# Antibody contacts on a ketoreductase domain

The antibody Fv studied here covers a surface of helices, strands and loops on a ketoreductase (KR) domain-containing protein from Actinomycetes. All structures and binding changes below are computed, and none has been confirmed by measurement.

Target sequence: MKHTIVMTGASRGIGNIAAVRMLRDTEDMHLVVTTRNRGDDLVAQLVRDSGNRQVSWVDAELSSLSSIRSAAAEIAHRLDSGLLPR

Starting antibody: VH: QVQLKESGPDLVQPSQTLSLTCTVSGFSLTRYQVHWVRQPPGKGLEWVGTLYTNGDTDYNSALKSRLSISRDTSKNQVFLKLSSLETEDTAMYYCTRSLLARGQRNAMGYWGQGTSVTVSS VL: DIQMTQTTSSLSASLGDRVTFSCRASQDIVYQLNWYQQKPDGTVKLLIFYADKLQSGVPSRFSGSGSGTDYSLTIANLEQEDFATYFCQQYLNYPRTFGSGTKLEIK

This is the structural model for those sequences.
């Protein structure tokens, strides 16, 4: 059974370590990380360090409510279209 | 319905500045990235640059000193300016939209029909 | 820069055939690979993203596979509309680079 987990704060530090650990320990999830621009580098690093390719990103500026709403709407769209597991 | 359409001059002279416009419909420039890609005659595709949703840009380093990408979000237009033209800038120029909103994977999900530009004296 | 190599410049095939296109990256690109189709009139569309994810509206006879430096596109049961040029493209880093393309021609 697969789930989507959305995670903020995964780009560096303790959050990055946690994201790698979650990806190593769980096969039945897809991790969506929030970041600003250039998220492909972060995804590649998470995949390399964890061995789990079930990772994607969404652009979000966490200091902006309108950006957060737009990111949430995009994630909902991906769930509805089957790009992300429910 | 997502559409992108490139427009601009089809013949320009060396040393002049190329100005192209990508007119978009069916999406907002604040939600999706737009890319410029070109293809010289008989050759492969070359990424020119990317306009991000916040207005930031990334440029191909080989072109960066001569290149400017900008937008007018209220008119649904993205602009490409390439100065100091050389005959090697002759190509089909495409504008493209990212596949998903907010930066997912940088796939070029939707393409304009392209516009042909010849740089010749 | 990451070089993308498509060593075969053209393939000939018949309707109903299965064909496979190859693409090699100069370094591990970690599934950060797309496939595009360019028709003779110059129109381009996305087929596959993230190495093996099928774009909406693309027939299921198209599939992608691979990892590391080696990736493939397969078309089963070729149809008339499939005769086109196919490009791979990496997006691990900048500049975004494309393979030189492989043209699929009717035999």

H: and L: mark the antibody's heavy and light chains, and residues without a prefix belong to the target. Numbering runs sequentially along each chain. Each mutant is built on and compared with the reference, the best design so far.

## CDR-H2 and the light-chain loops

Problem: H:Asn54, in CDR-H2, only grazes Asn37. What does H:N54T do?

Solution: It is predicted to weaken binding greatly, and no reliable pose emerges. So faint a contact cannot explain this, but threonine's branched side chain may distort the loop.

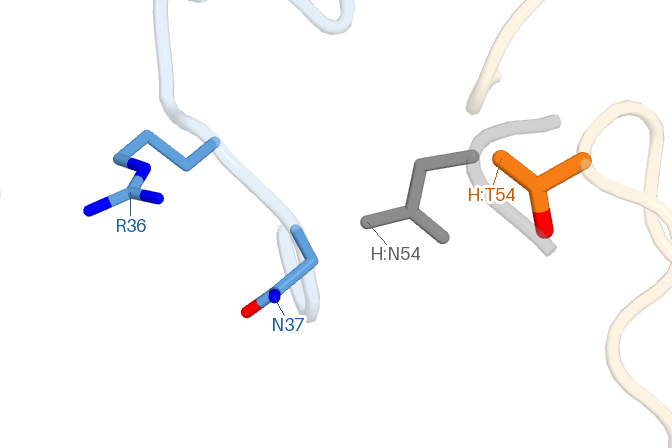
H:N54T near Arg36 and Asn37, with the old side chain gray, the new one orange and target residues blue. Only one of the repeated predictions is pictured each time, with dashes for its possible hydrogen bonds; the text follows the consensus of the predictions, so the two can differ.

Problem: L:Gln32 in CDR-L1 hydrogen-bonds to the Asp40 backbone, while L:Tyr50 in CDR-L2 packs against and hydrogen-bonds to Arg53. How does L:Q32H + L:Y50V fare?

Solution: Much weaker binding is predicted, with the placement uncertain. Histidine may miss glutamine's hydrogen bond, and valine lacks tyrosine's reach, but their effects cannot be separated.

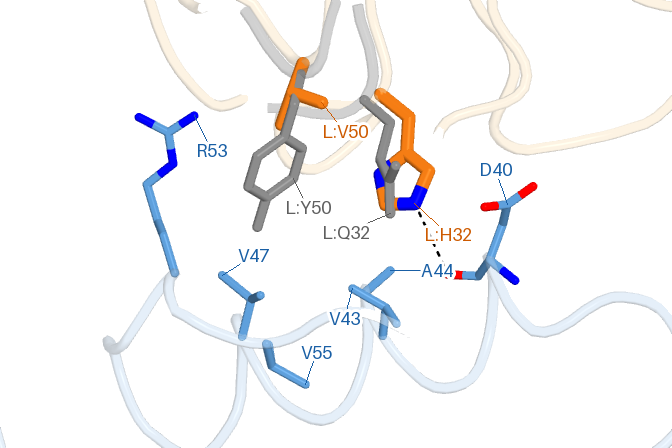
L:Q32H + L:Y50V with Asp40, Val43, Val47 and Arg53.

Problem: What if H:Asn54, at the fringe of Asn37, takes the mutation H:N54D?

Solution: Predicted binding is essentially unchanged, and the reference stays. Aspartate grazes Asn37 too. Unlike threonine, it keeps asparagine's shape, which may matter more here than charge.

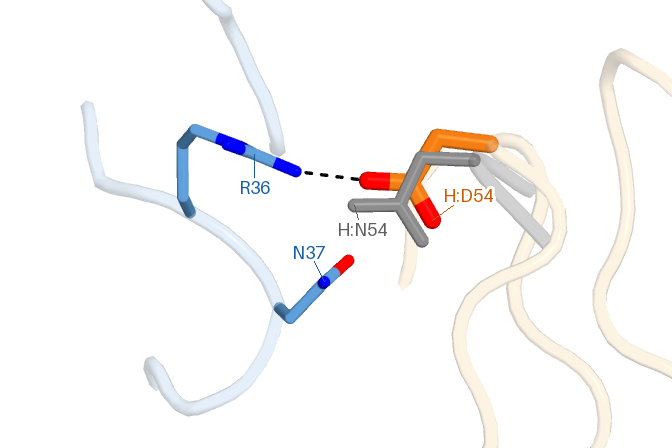
H:N54D beside Arg36 and Asn37.

Problem: H:Thr53 hydrogen-bonds to Asp59, and L:Gln32 to the Asp40 backbone. What follows from H:T53I + L:Q32F?

Solution: The pair is predicted to weaken binding sharply and gives no dependable pose. Neither new side chain can form those bonds, so either loss could be responsible.

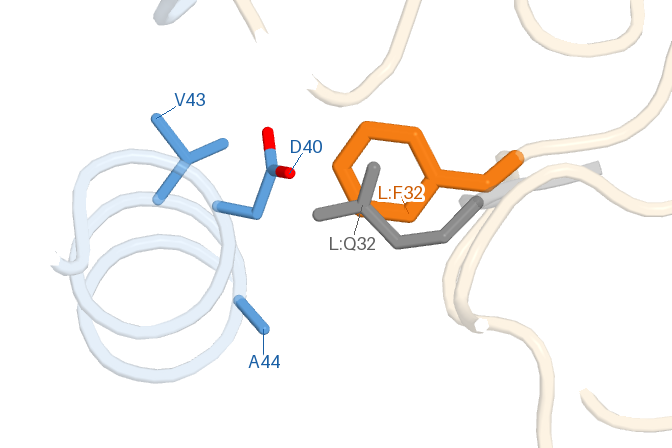
L:Q32F with Asp40, Val43 and Ala44.

## The CDR-H3 loop

Problem: H:Leu99 makes no lasting target contact. Does H:L99A matter?

Solution: It is predicted to strengthen binding, and this mutant becomes the reference. Alanine makes no lasting contact either, so the benefit may be indirect, perhaps giving the loop room to settle.

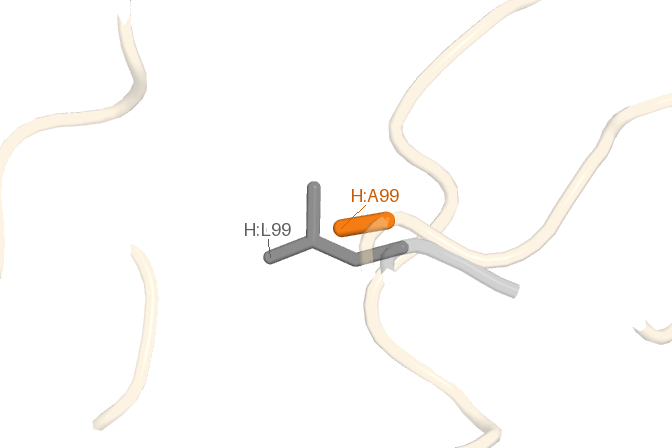
H:L99A, with no target residue close enough to draw.

Problem: H:Gly103 brushes Trp57 and Arg78, and H:Gln104 now brushes Asp40, Ser56 and Trp57. What does H:G103S + H:Q104H do?

Solution: It is predicted to strengthen binding greatly, and both mutations join the reference. H:Ser103 packs against Trp57 and hydrogen-bonds to Glu74 through both side chain and backbone, while H:His104 merely skims Trp57. Nearby, H:Leu100 gains packing against Glu74 and Arg78, and the H:Ala101 backbone bonds to Glu74. This network plausibly explains the gain, though neither mutation is tested alone.

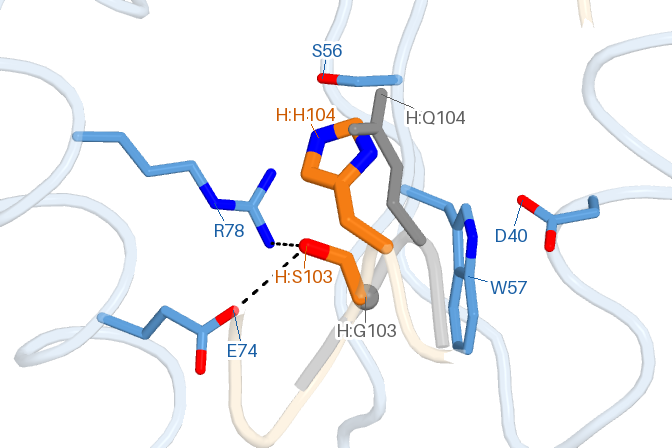
H:G103S + H:Q104H among Asp40, Ser56, Trp57, Glu74 and Arg78.

Problem: H:Arg105 now lies against Trp57 and Asp59, forming a salt bridge with the latter. How does H:R105Y compare?

Solution: This mutation is predicted to weaken binding. Tyrosine only brushes Asp40, Ser56 and Trp57. H:Leu100 shifts to Leu83, and H:Ala101 trades its Glu74 hydrogen bond for one to Arg78. The positive charge probably helps hold the loop in place.

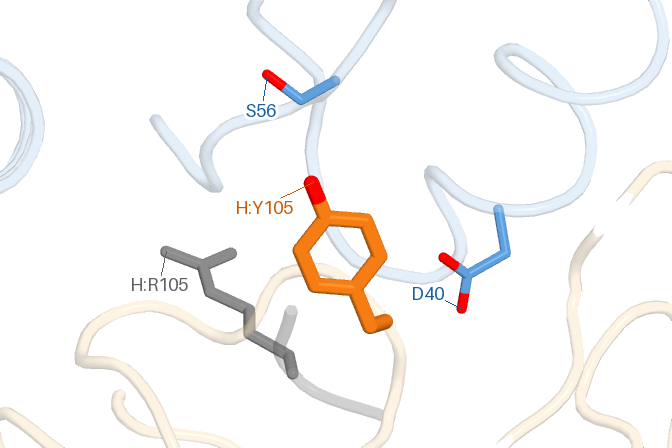
H:R105Y near Asp40 and Ser56, with the old binder laid onto the new pose.

## Around Arg53, Asp59 and Glu74

Problem: L:Asp52 in CDR-L2 forms a salt bridge with Arg53. What happens with L:D52S?

Solution: Binding is predicted to weaken substantially, and the pose is unresolved. Neutral serine cannot balance arginine's charge, the likely cause.

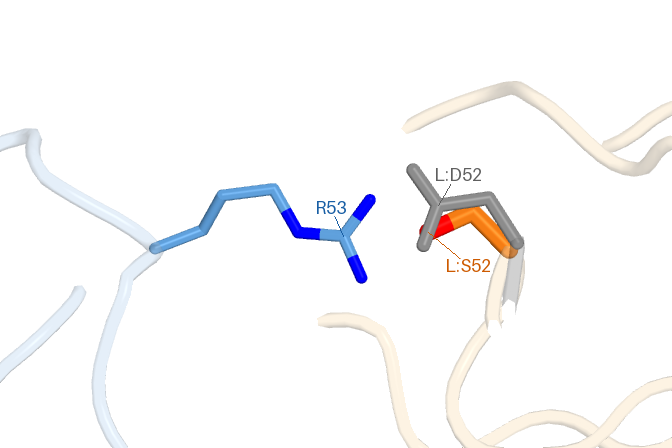
L:D52S beside Arg53, with the mutant laid onto the reference pose.

Problem: H:Arg102 lies along Val58, Asp59, Ser70, Ala71 and Glu74, hydrogen-bonding to Asp59, Ser67, Ser70 and Glu74. L:Tyr50 packs against Val43 and Arg53 and bonds to the latter. What about H:R102Y + L:Y50F?

Solution: Together they are predicted to weaken binding markedly. H:Tyr102 keeps most of the packing, but of its hydrogen bonds only the backbone pairing with Asp59 survives. L:Phe50 keeps its packing but loses a bond to the Arg53 backbone. Packing alone seems insufficient, although the loss cannot be assigned to one mutation.

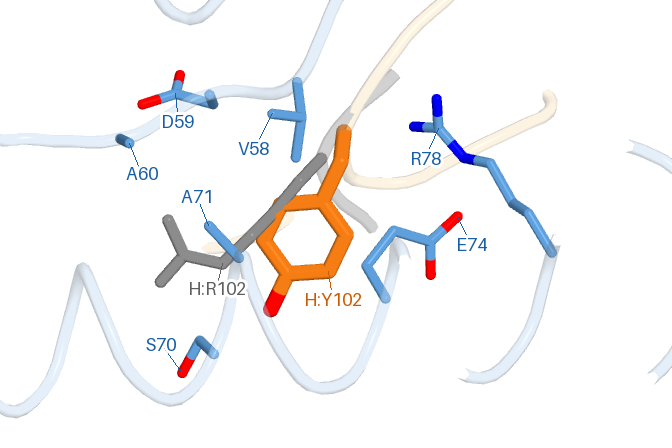
H:R102Y with Val58, Asp59, Ser70, Ala71 and Glu74.

Problem: L:Tyr31 in CDR-L1 rests against Val47 and Arg53. What is the effect of L:Y31M?

Solution: Far weaker binding is expected, with no trustworthy pose. Flexible methionine may be a poor substitute for a flat, hydroxyl-bearing ring against these side chains.

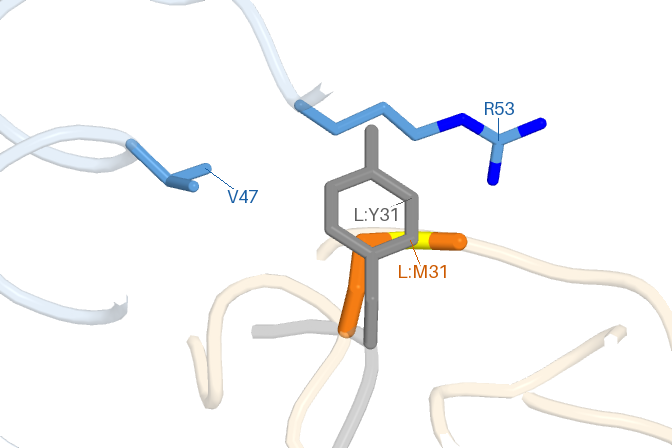
L:Y31M with Val47 and Arg53.

Problem: H:Ser103 packs against Trp57 and hydrogen-bonds to Glu74. How does H:S103D fare?

Solution: It is predicted to weaken binding severely. Aspartate only grazes Asp40, Trp57 and Arg78, and positions H:101 to H:103 all lose their hydrogen bonds to Glu74. Repulsion between the two carboxylates is a likely reason.

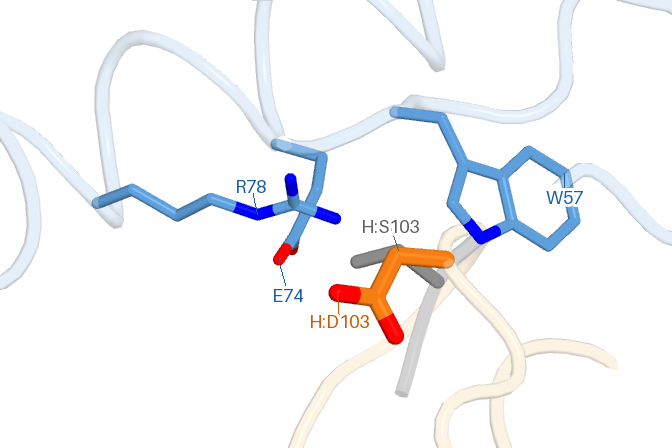
H:S103D near Trp57, Glu74 and Arg78.

## The framework and neighboring loops

Problem: The framework residue L:Phe49 packs against Leu83. What does L:F49Y change?

Solution: The prediction is weaker binding. Tyrosine hardly reaches Leu83, and the H:Ala101 and H:Ser103 backbones lose their bonds to Glu74. The added hydroxyl may suit this nonpolar contact poorly and nudge CDR-H3 aside.

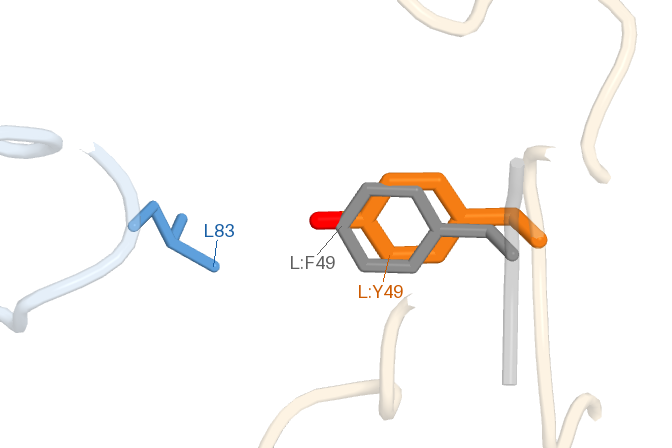
L:F49Y beside Leu83.

Problem: H:Arg102 bridges the Asp59 strand and the helix carrying Ser70 and Glu74. What results from H:R102G?

Solution: Removing the side chain is predicted to weaken binding greatly. Glycine just brushes Trp57 and Asp59, while H:Leu100 and H:Ala101 lose their hold on Glu74. This single mutation suggests that arginine anchors its neighbors too.

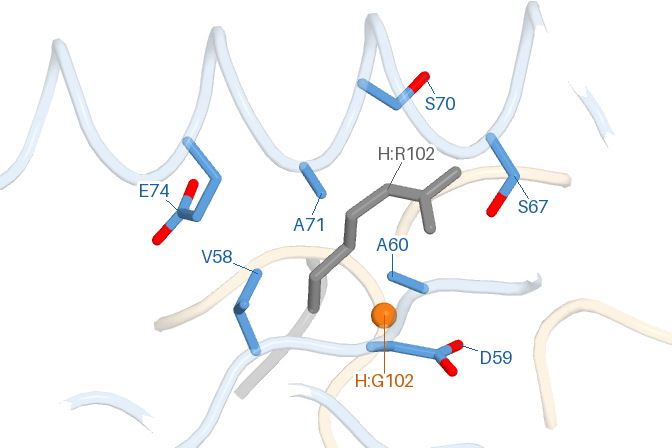
H:R102G with Val58, Asp59, Ser67, Ser70 and Glu74.

Problem: L:Tyr31 touches Val47 and Arg53, while L:Tyr50 touches Val43 and hydrogen-bonds to Arg53. How does L:Y31F + L:Y50L compare?

Solution: A large loss of binding is predicted, and the placement is doubtful. Both hydroxyls and one ring disappear, possibly loosening the grip on Arg53, but the individual contributions are unknown.

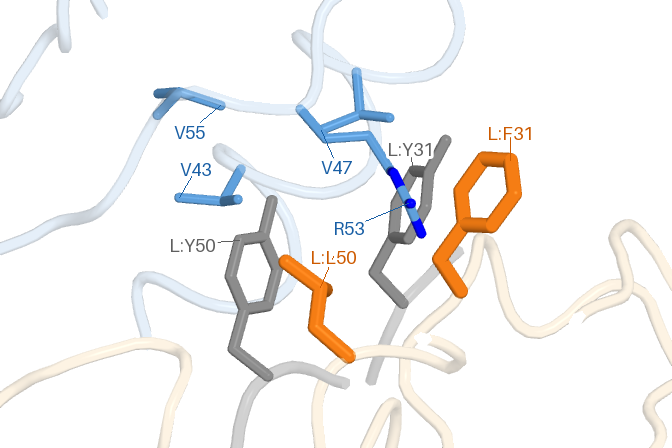
L:Y31F + L:Y50L with Val43, Val47, Arg53 and Val55.

Problem: H:Tyr52 in CDR-H2 initially packed against Asn37 but has no lasting target contact in the current reference. What does H:Y52H do?

Solution: Histidine is predicted to strengthen binding, and the mutant becomes the reference. It also makes no lasting contact, so the interface offers no direct explanation.

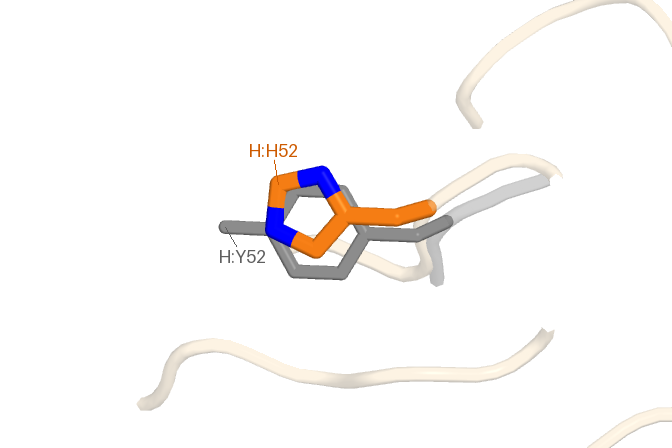
H:Y52H, with no target residue near enough to show.

## What the target wants from a binder

The best design carries H:Y52H + H:L99A + H:G103S + H:Q104H. It is predicted to bind far more strongly than the starting antibody, and its modelled interface is confident.

Final antibody: VH: QVQLKESGPDLVQPSQTLSLTCTVSGFSLTRYQVHWVRQPPGKGLEWVGTLHTNGDTDYNSALKSRLSISRDTSKNQVFLKLSSLETEDTAMYYCTRSALARSHRNAMGYWGQGTSVTVSS VL: DIQMTQTTSSLSASLGDRVTFSCRASQDIVYQLNWYQQKPDGTVKLLIFYADKLQSGVPSRFSGSGSGTDYSLTIANLEQEDFATYFCQQYLNYPRTFGSGTKLEIK

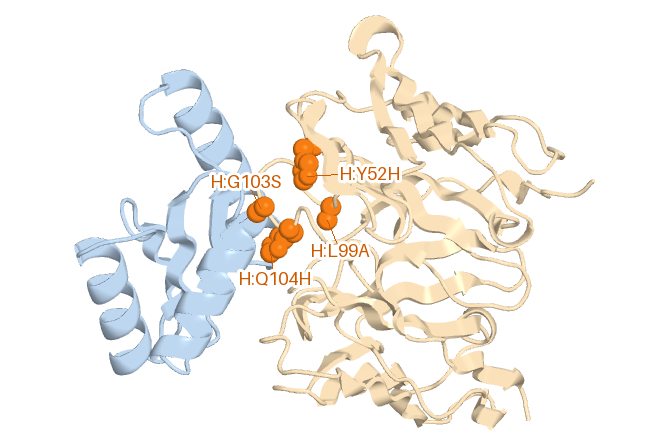
The final complex, with the target pale blue, the binder pale orange and the changed side chains as orange spheres.

In CDR-H3, the predictions favor long, positive side chains facing Asp59: H:Arg102, which also reaches Ser67 and Ser70, and H:Arg105. Glu74 suits a small, neutral hydrogen-bond donor at H:103, supported by the loop's backbone and by packing from H:Leu100.

On the light chain, they favor keeping acidic L:Asp52 and the tyrosines L:Tyr31 and L:Tyr50 around Arg53, polar L:Gln32 at Asp40, and nonpolar L:Phe49 against Leu83. The evidence for L:Gln32 and L:Tyr50 comes only from paired mutations. Outside the direct contacts, the smaller H:Ala99 and H:His52 are preferred.

The predictions argue against removing either CDR-H3 arginine or the charge at L:52, placing an acid beside Glu74, adding a hydroxyl at L:49, or putting threonine at H:54.